Q: What chemical problem does this site on the Micrococcaceae 3-hydroxyacyl-CoA dehydrogenase pose?

A: Its largely helical surface mixes nonpolar side chains with threonines and arginines. A binder has to cover greasy patches while leaving polar groups a partner or access to water. All structures and binding outcomes here are computed, and none is measured.

Q: The binder is an antibody Fv, numbered sequentially along each chain.

Target: MRALARTIAQAAVEVLAGTRPVQQLSRTLDPGCLAALQHRAALTRAHAASVQGGQSRLHRSPMVRSVHLCAVTDGVYEASLVVSEELRSRAVAMRLEGNNGAWKVTALEIG

Starting design: VH: QVQLVQSGAEVKKPGASVKVSCKAFGYTFTSYFMHWVRQAPGQGLEWVGWIFPDFGTPNYAQKFQGRVTMTRDTSISTAYMELSRLRSDDTAVYYCARLHLGIEAFDIWGQGTMVTVSS VL: DIQMTQSPSSVSASVGDRVTIACRASESIGNELNWYQQRPGKAPQLLIYAASKLHSGVPSRFSGSGSGTDFTLTINSLQPEDFATYYCQQQYSEPLTFGGGTKLEIK

The predicted pose of the binder on its target:
Amino acid sequence: MRALARTIAQAAVEVLAGTRPVQQLSRTLDPGCLAALQHRAALTRAHAASVQGGQSRLHRSPMVRSVHLCAVTDGVYEASLVVSEELRSRAVAMRLEGNNGAWKVTALEIG
Amino acid sequence: QVQLVQSGAEVKKPGASVKVSCKAFGYTFTSYFMHWVRQAPGQGLEWVGWIFPDFGTPNYAQKFQGRVTMTRDTSISTAYMELSRLRSDDTAVYYCARLHLGIEAFDIWGQGTMVTVSS
Amino acid sequence: DIQMTQSPSSVSASVGDRVTIACRASESIGNELNWYQQRPGKAPQLLIYAASKLHSGVPSRFSGSGSGTDFTLTINSLQPEDFATYYCQQQYSEPLTFGGGTKLEIK
Repeated sequence: MRALARTIAQAAVEVLAGTRPVQQLSRTLDPGCLAALQHRAALTRAHAASVQGGQSRLHRSPMVRSVHLCAVTDGVYEASLVVSEELRSRAVAMRLEGNNGAWKVTALEIG
Repeated sequence: QVQLVQSGAEVKKPGASVKVSCKAFGYTFTSYFMHWVRQAPGQGLEWVGWIFPDFGTPNYAQKFQGRVTMTRDTSISTAYMELSRLRSDDTAVYYCARLHLGIEAFDIWGQGTMVTVSS
Repeated sequence: DIQMTQSPSSVSASVGDRVTIACRASESIGNELNWYQQRPGKAPQLLIYAASKLHSGVPSRFSGSGSGTDFTLTINSLQPEDFATYYCQQQYSEPLTFGGGTKLEIK
């Protein structure tokens, strides 16, 4: 479960950084989480374009520094993670809900 | 009906590379971690690493870092492990194994692929 | 890295016997220990997960116990098909590690 939470958090931060297409998370994030992440990624690109003259660059891959996992009940986990990027760290919180081996993110917060 | 089917045996010379395939049947390939484990002749089991097929994110044991690459093709439900700069002590049977997150164990294994490295 | 030590390295027993295999971790792993059976020329198969939980389809003559650093696999009423090598494996931290194996020979 820690490996799954770490992988999702890294992927979500990469979406915000513009280095991962949001659709790669479409099977793991529920529709509400996916839409919210997509909207935030679009706002981040629009701001970067206005500040940097429309030029986008690949960044160093984000690194998960810590994972705290809590079993809330059968088939429900909550995770708190710290993800470092080149110039900052982000807090990530998620709720994972499972049904017979299939897990989805049903809540996602990124600092 | 759930099974993992691996590519056939390989004979390689030192310094070459090998790429082993593992095709998944009867389950949702993208929902499970795929691990790779090897076994030298007459020896025990050694963990190589994993890939998460939905994202393509790999993680490798430090011993193999820089020599192993794990990839997948989700359109054909197939995982791959490539090992480069082969040496004689890489001679082993290479297994793919599915990790079931509900039980945190390898519940399905491929049949194994023998890789022989000899001059 | 967490080292897993199995004992004995081999054991000979008769059909109907009770066999116990020990596994020791170099540091506490809670209950995050799995047992696998490997028949000659075959891939490993899961027997027990979470130290004591029997995997689906595994005969009830297999049982596991222990926590922390000391674990055991017990086979009651040994059958001819139980001729195999048995491995413990810790799932607590990466790199995932296996015991050296215990070869069970039937007299």

How do they meet?

A: In CDR-H1, heavy F33 rests on target A3 and L4. In CDR-H2, heavy W50, F52, D54, F55 and T57 lie against the helices. In CDR-H3, heavy L101 and E104 reach target M1, while light E94 in CDR-L3 pairs with target R6. This design starts as the incumbent, the best so far, on which variants are built and against which they are judged.

Q: Is binding preserved, improved or reduced following heavy E104M/light E94Q?

A: Greatly reduced, in the prediction. Methionine cannot keep the hydrogen bond from heavy E104 to the target M1 backbone, and glutamine lacks the charge for light E94's salt bridge with target R6. Either loss could matter, but the variant has no reliable placement to inspect.

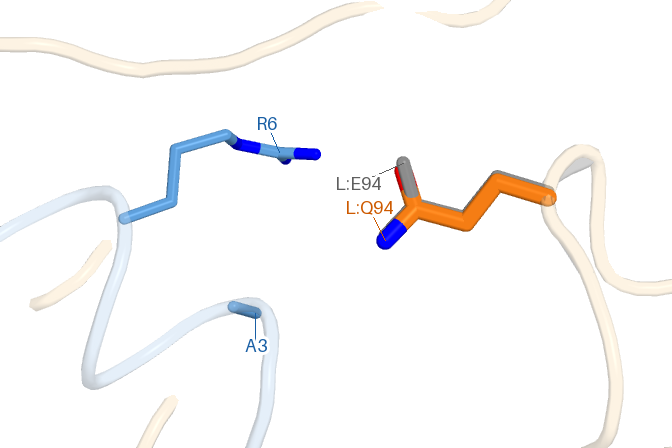
Light E94Q is overlaid on the earlier pose near target A3 and R6, with the old side chain gray, the new one orange and target residues blue. Only one of the repeated predictions is pictured each time, with dashes for its possible hydrogen bonds; the discussion ignores those that don't recur across predictions.

Q: Is heavy F33M/L101V an upgrade?

A: No, a severe predicted downgrade. Heavy F33 covers target A3 and L4, and heavy L101 meets target M1, L4 and W103. Removing a ring and shortening the leucine may loosen this nonpolar cluster, though the new contacts are uncertain.

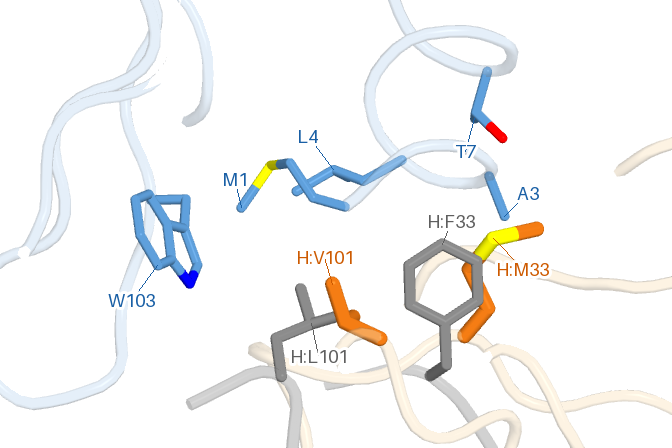
Heavy F33M/L101V is shown with target M1, A3, L4, T7 and W103.

Q: What would you expect from heavy F52L/D54G?

A: Expect much weaker binding, likely, with no dependable pose. The variant gives up the ring lying on target L4 and T7, along with the aspartate that touches target R27 and hydrogen-bonds to T28. Glycine may also make CDR-H2 floppier.

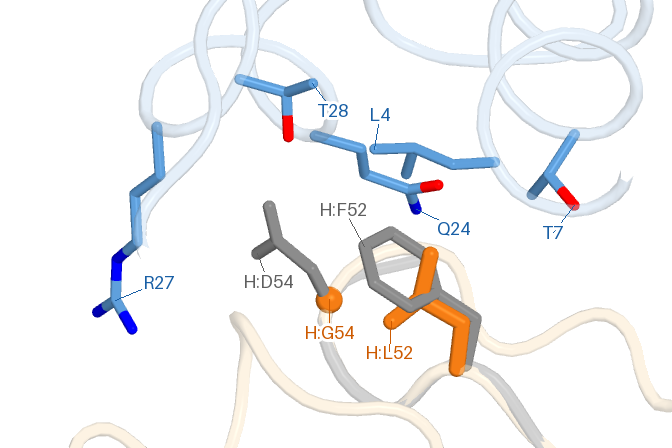
Heavy F52L/D54G is overlaid on the earlier pose beside target L4, T7, R27 and T28.

Q: What happens to binding following heavy L101N/light G30S?

A: It is predicted to fall sharply. A polar amide replaces the leucine against target M1, L4 and W103, while light G30 in CDR-L1 has no lasting contact to lose. The modelled complex is too uncertain to assign the cause.

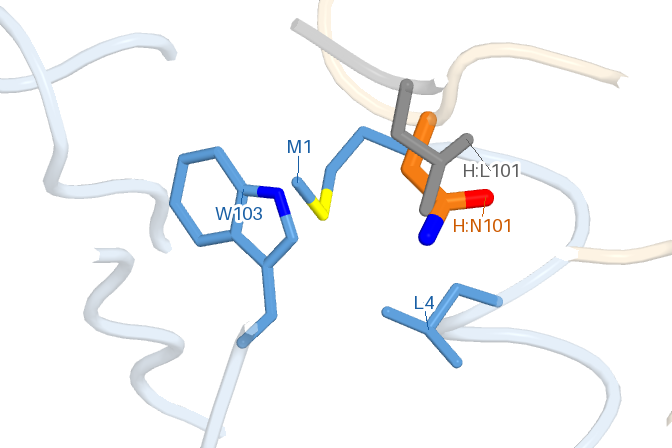
Heavy L101N is shown with target M1, L4 and W103.

Q: Is heavy D54H/F55E an upgrade?

A: No, a large predicted downgrade. Heavy F55 nestles among target T7, I8, A11, Q24, L25 and T28, and its backbone bonds to target R20. A glutamate would probably have to shed water to enter that uncharged pocket, at considerable cost. Histidine also removes the acid beside target R27. No trustworthy pose emerges to show which matters more.

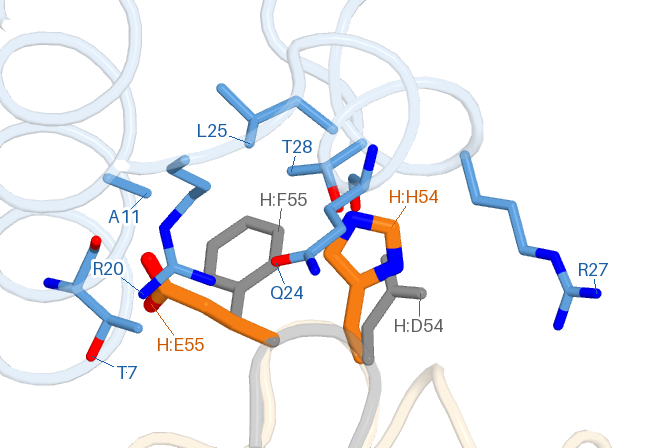
Heavy D54H/F55E is overlaid on the earlier pose among target T7, A11, Q24, L25, R27 and T28.

Q: What would you expect if heavy Y32N/W50Y were applied?

A: Expect stronger binding, probably, and this variant becomes the incumbent. Heavy Y50 keeps the tryptophan's contact with target A3 and adds a hydrogen bond to target R6. In CDR-H1, heavy Y32N gives up a faint touch on target N100 and G101. A smaller ring with a hydroxyl may suit the partly polar surroundings of heavy 50, but either mutation could supply the gain.

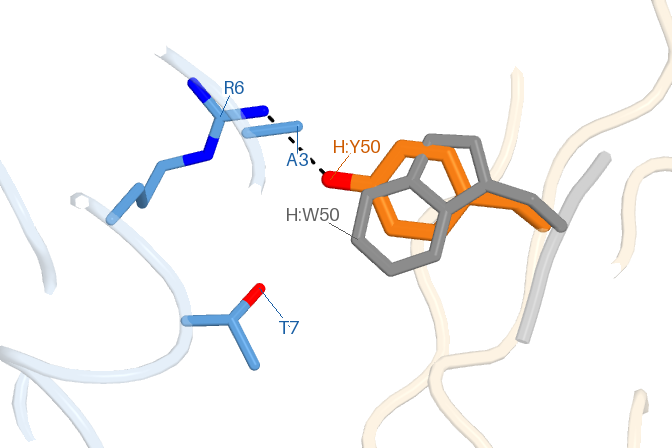
Heavy W50Y is shown with target A3, R6 and T7.

Q: Is binding preserved, improved or reduced following heavy L101N/light Y92E?

A: Preserved, as modelled, so the incumbent stays. Heavy N101 loses target W103 but keeps L4 and makes a backbone hydrogen bond with target M1. In CDR-L3, light Y92 lies against target R2 and bonds to it through the backbone, and glutamate substitutes a salt bridge. Heavy E104 gains bonds to the backbone of target R2 and A3, while bonds to target R6 and R20 go. These changes may cancel, and in this setting heavy 101 tolerates asparagine.

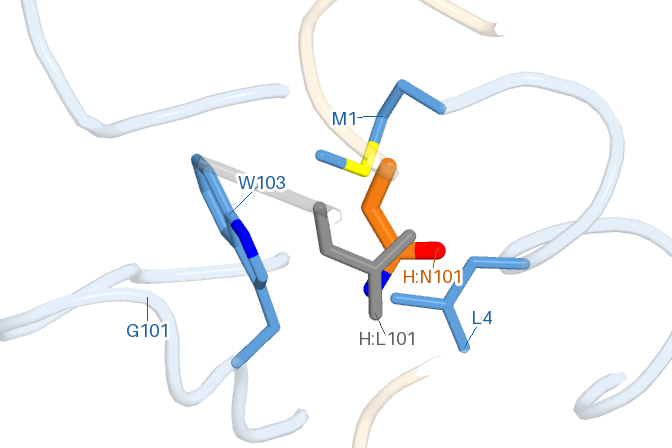
Heavy L101N is shown beside target M1, L4, G101 and W103.

Q: Is heavy Y50W/G102S an upgrade?

A: No, a predicted downgrade. The restored tryptophan only grazes target T7, losing the tyrosine's contacts with target A3 and R6. Light E94's salt bridge and heavy F55's bond to target R20 go too. Heavy S102 in CDR-H3, like the glycine, makes only marginal contact. New bonds from that loop to the target's backbone apparently do not compensate.

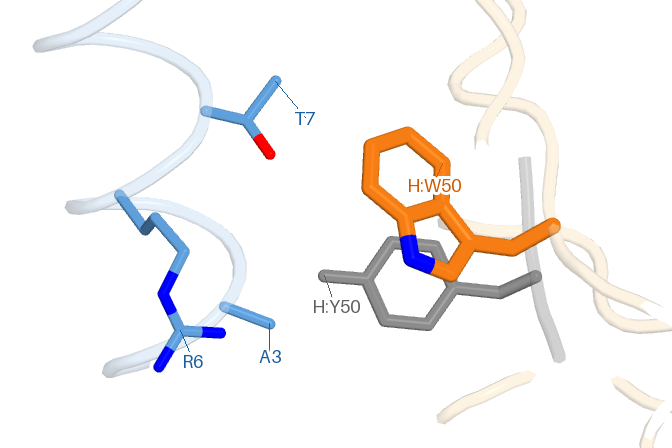
Heavy Y50W is shown with target A3, R6 and T7.

Q: What would you expect from light Y92E/P95S?

A: Expect weaker binding, likely. Light E92 again trades the tyrosine's contacts for a salt bridge with target R2. Heavy Y50 loses its bond to target R6, though light E94 now rests against that arginine. Light 95 has no persistent contact before or after, so any effect of losing the proline may come through the shape of CDR-L3.

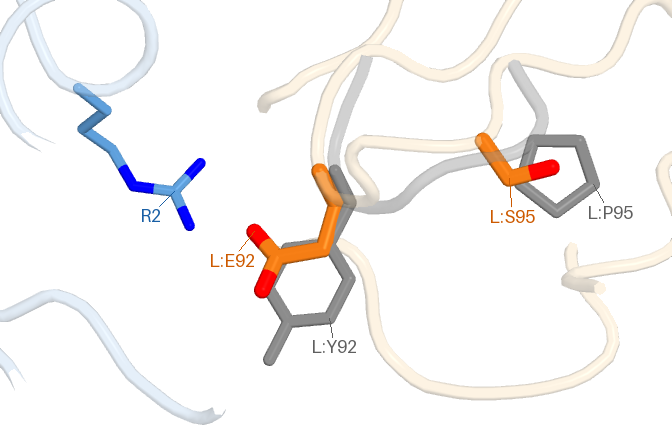
Light Y92E/P95S is shown near target R2, with the old binder overlaid on the new pose.

Q: How does binding change following heavy S31E/G102Q?

A: It is greatly reduced in the prediction. Heavy Q102 presses on target G101 and W103, where glycine only brushes W103, and heavy 31 in CDR-H1 remains without a stable contact. Heavy Y50's bond to target R6 disappears, but the contacts do not explain so large a drop.

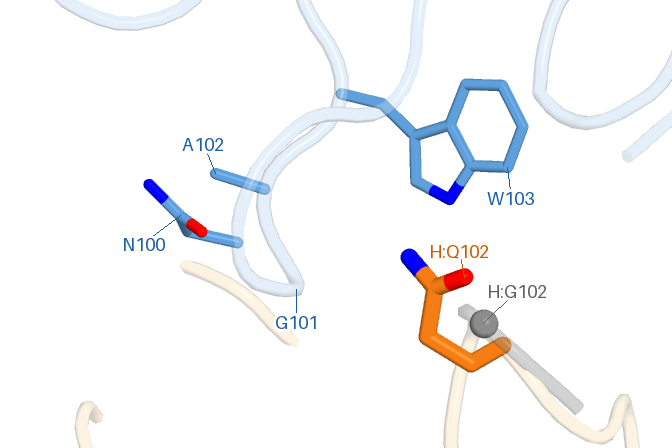
Heavy G102Q is shown with target N100, G101, A102 and W103.

Q: Is heavy F33I/E104R an upgrade?

A: No, a steep computed downgrade, and its placement is unresolved. Isoleucine removes the flat ring over target A3 and L4. Arginine reverses the charge of the side chain bonded to the target M1 backbone and offers hydrogen-bond donors in place of acceptors. Either could unsettle this end of the interface.

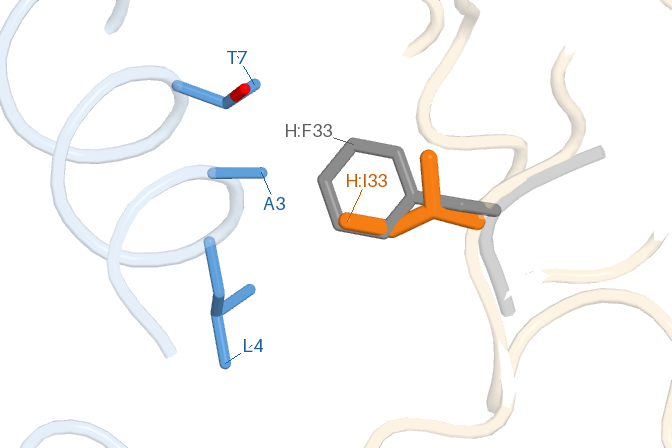
Heavy F33I is shown with target A3, L4 and T7.

Q: What would you expect if heavy Y50L/T57D were applied?

A: Expect roughly unchanged binding, and the incumbent holds. Leucine loses the contact with target A3 and only skims R6. Heavy D57 exchanges the threonine's contact with target T7 for a salt bridge with target R20, although it sits near the like-charged target E14 and heavy F55 loses its own bond to R20. The new ion pair may offset the losses.

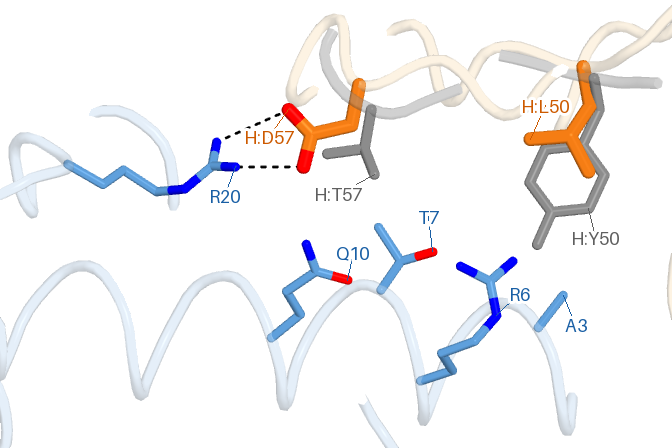
Heavy Y50L/T57D is shown with target A3, R6, T7, Q10 and R20.

Q: Is binding preserved, improved or reduced following heavy F33W/F52V?

A: Strongly reduced, as computed. Both phenylalanines lie on target L4, with heavy F33 also covering target A3 and heavy F52 covering T7. Tryptophan may crowd its place while valine leaves a gap, but there is no credible pose to confirm either idea.

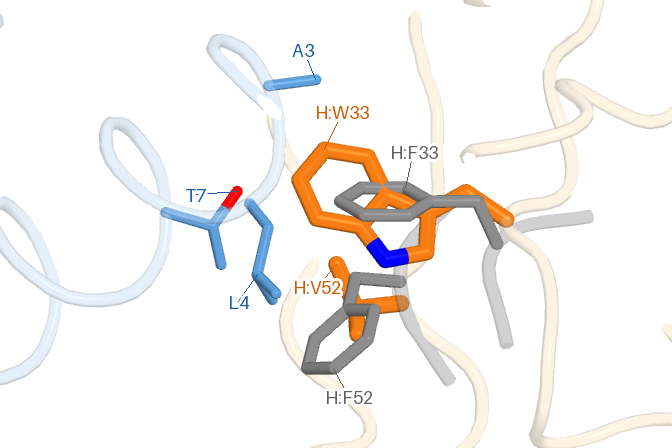
Heavy F33W/F52V is shown with target A3, L4 and T7.

Q: Is heavy T28W/light E32W an upgrade?

A: No, a major predicted downgrade. In the incumbent, light E32 in CDR-L1 forms a salt bridge with target R2, and tryptophan merely leans on that arginine. Heavy 28 in CDR-H1 goes from no regular contact to a glancing one with target N100. CDR-H3 gains bonds to the target's backbone, while heavy F55 loses its bond to target R20. The missing charge pair is a plausible cause, though it is not isolated.

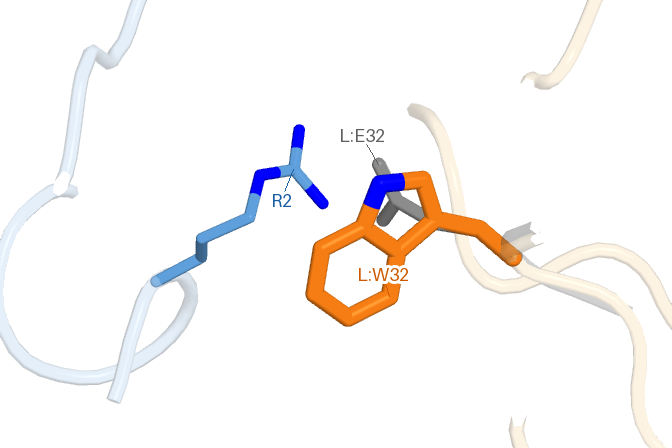
Light E32W is shown near target R2, with the old binder overlaid on the new pose.

Q: What would you expect from heavy F55Y/N59L?

A: Expect stronger binding, probably, and both mutations join the incumbent. Heavy Y55 keeps all the phenylalanine's contacts and adds a hydrogen bond to target T28, which heavy F52 now touches too. In the same loop, heavy N59L removes a slight touch on target R6, and heavy Y50 loses its bond to that arginine. Tyrosine plausibly fills the pocket while giving a threonine in its wall a polar partner, though the leucine may contribute.

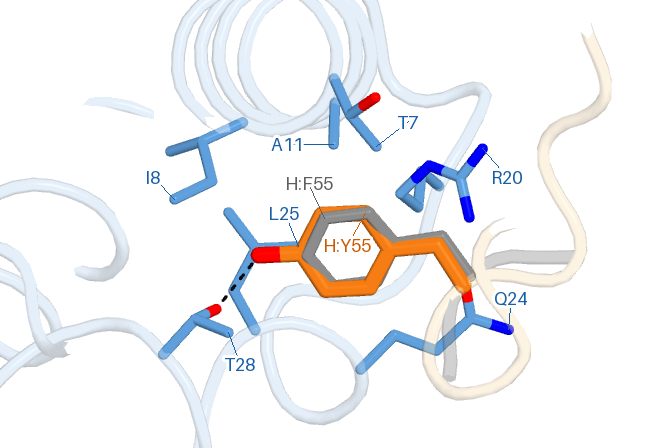
Heavy F55Y is shown among target T7, I8, A11, R20, Q24, L25 and T28.

Q: What happens to binding following heavy N32F/D54A?

A: It is predicted to be much reduced. Heavy D54 now lies against target R27 and forms a salt bridge with it, whereas alanine only just reaches target Q24. Heavy T57 also slips off target T7. Heavy 32 holds no contact in either form, so the lost acid is the likelier cause.

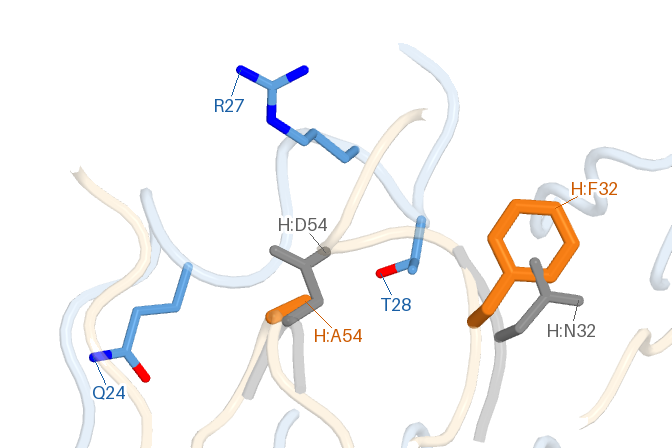
Heavy N32F/D54A is shown with target Q24, R27 and T28.

Q: Is heavy F52Y/Y55F an upgrade?

A: No, a modelled downgrade. Moving the hydroxyl from one ring to the other costs both their distinctive ties to target T28. Heavy Y52 keeps only target L4 and T7, and heavy F55 still fills its pocket but cannot hydrogen-bond to T28. The hydroxyl's location seems to matter.

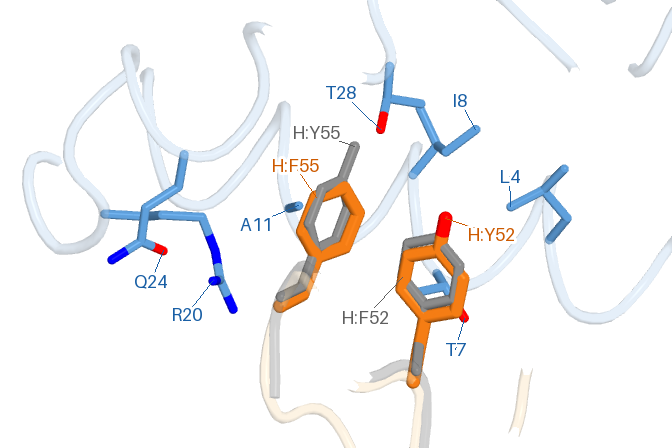
Heavy F52Y/Y55F is shown with target L4, T7, I8, A11, Q24 and T28.

Q: What would you expect from heavy Y55F/light Y92E?

A: Expect much weaker binding, likely. The hydrogen bond to target T28 goes again, along with heavy F52's contact there. Light E92 once more replaces the tyrosine's packing and backbone bond with a salt bridge to target R2. Both variants that undo heavy Y55 fare worse, which supports a role for its hydroxyl, though each carries a second mutation.

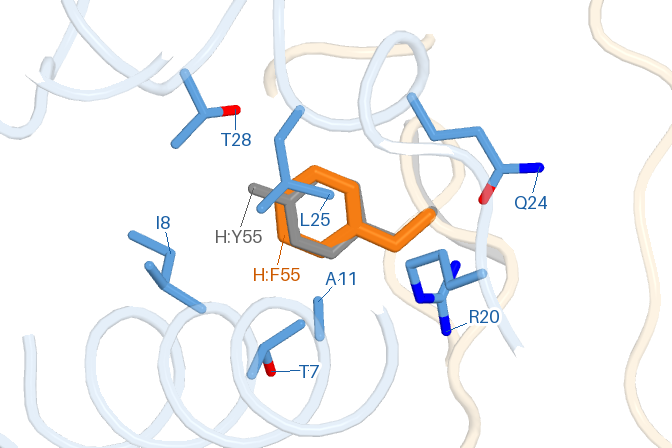
Heavy Y55F is shown among target T7, I8, A11, R20, Q24, L25 and T28.

Q: Which design is best overall?

A: The one carrying heavy Y32N/W50Y/F55Y/N59L, with the light chain unchanged. It is predicted to bind far better than the start, and its interface is modelled with confidence.

Final design: VH: QVQLVQSGAEVKKPGASVKVSCKAFGYTFTSNFMHWVRQAPGQGLEWVGYIFPDYGTPLYAQKFQGRVTMTRDTSISTAYMELSRLRSDDTAVYYCARLHLGIEAFDIWGQGTMVTVSS VL: DIQMTQSPSSVSASVGDRVTIACRASESIGNELNWYQQRPGKAPQLLIYAASKLHSGVPSRFSGSGSGTDFTLTINSLQPEDFATYYCQQQYSEPLTFGGGTKLEIK

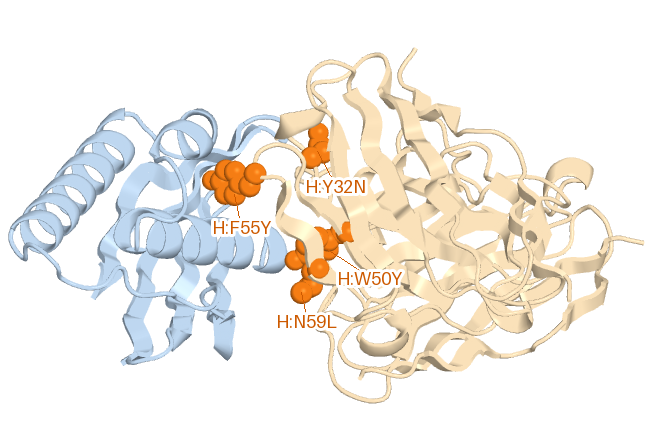
The whole final complex is shown with the target pale blue, the binder pale orange and the side chains that differ from the start as orange spheres.

Q: What does this target want from a binder?

A: The predictions favor an aromatic core with acids around it. Heavy 55 does best as a tyrosine that fills the helical pocket and bonds to target T28. Phenylalanines at heavy 33 and 52 cover target A3, L4 and T7. Heavy D54 pairs with target R27, light E32 with target R2 and heavy E104 with the target M1 backbone, while light Y92 lies along R2. Tyrosine looks preferable to tryptophan at heavy 50, although its bond to target R6 is dispensable. Some latitude exists there and at heavy L101, which rests on target W103.

The predictions disfavor variants that resize the rings at heavy 33 and 52, put a charge at heavy 55, remove those acids or enlarge heavy G102. An added salt bridge is no guarantee either, since no variant with light Y92E or heavy T57D beats its incumbent. Because the mutations come in pairs, each of these single-position preferences remains an inference.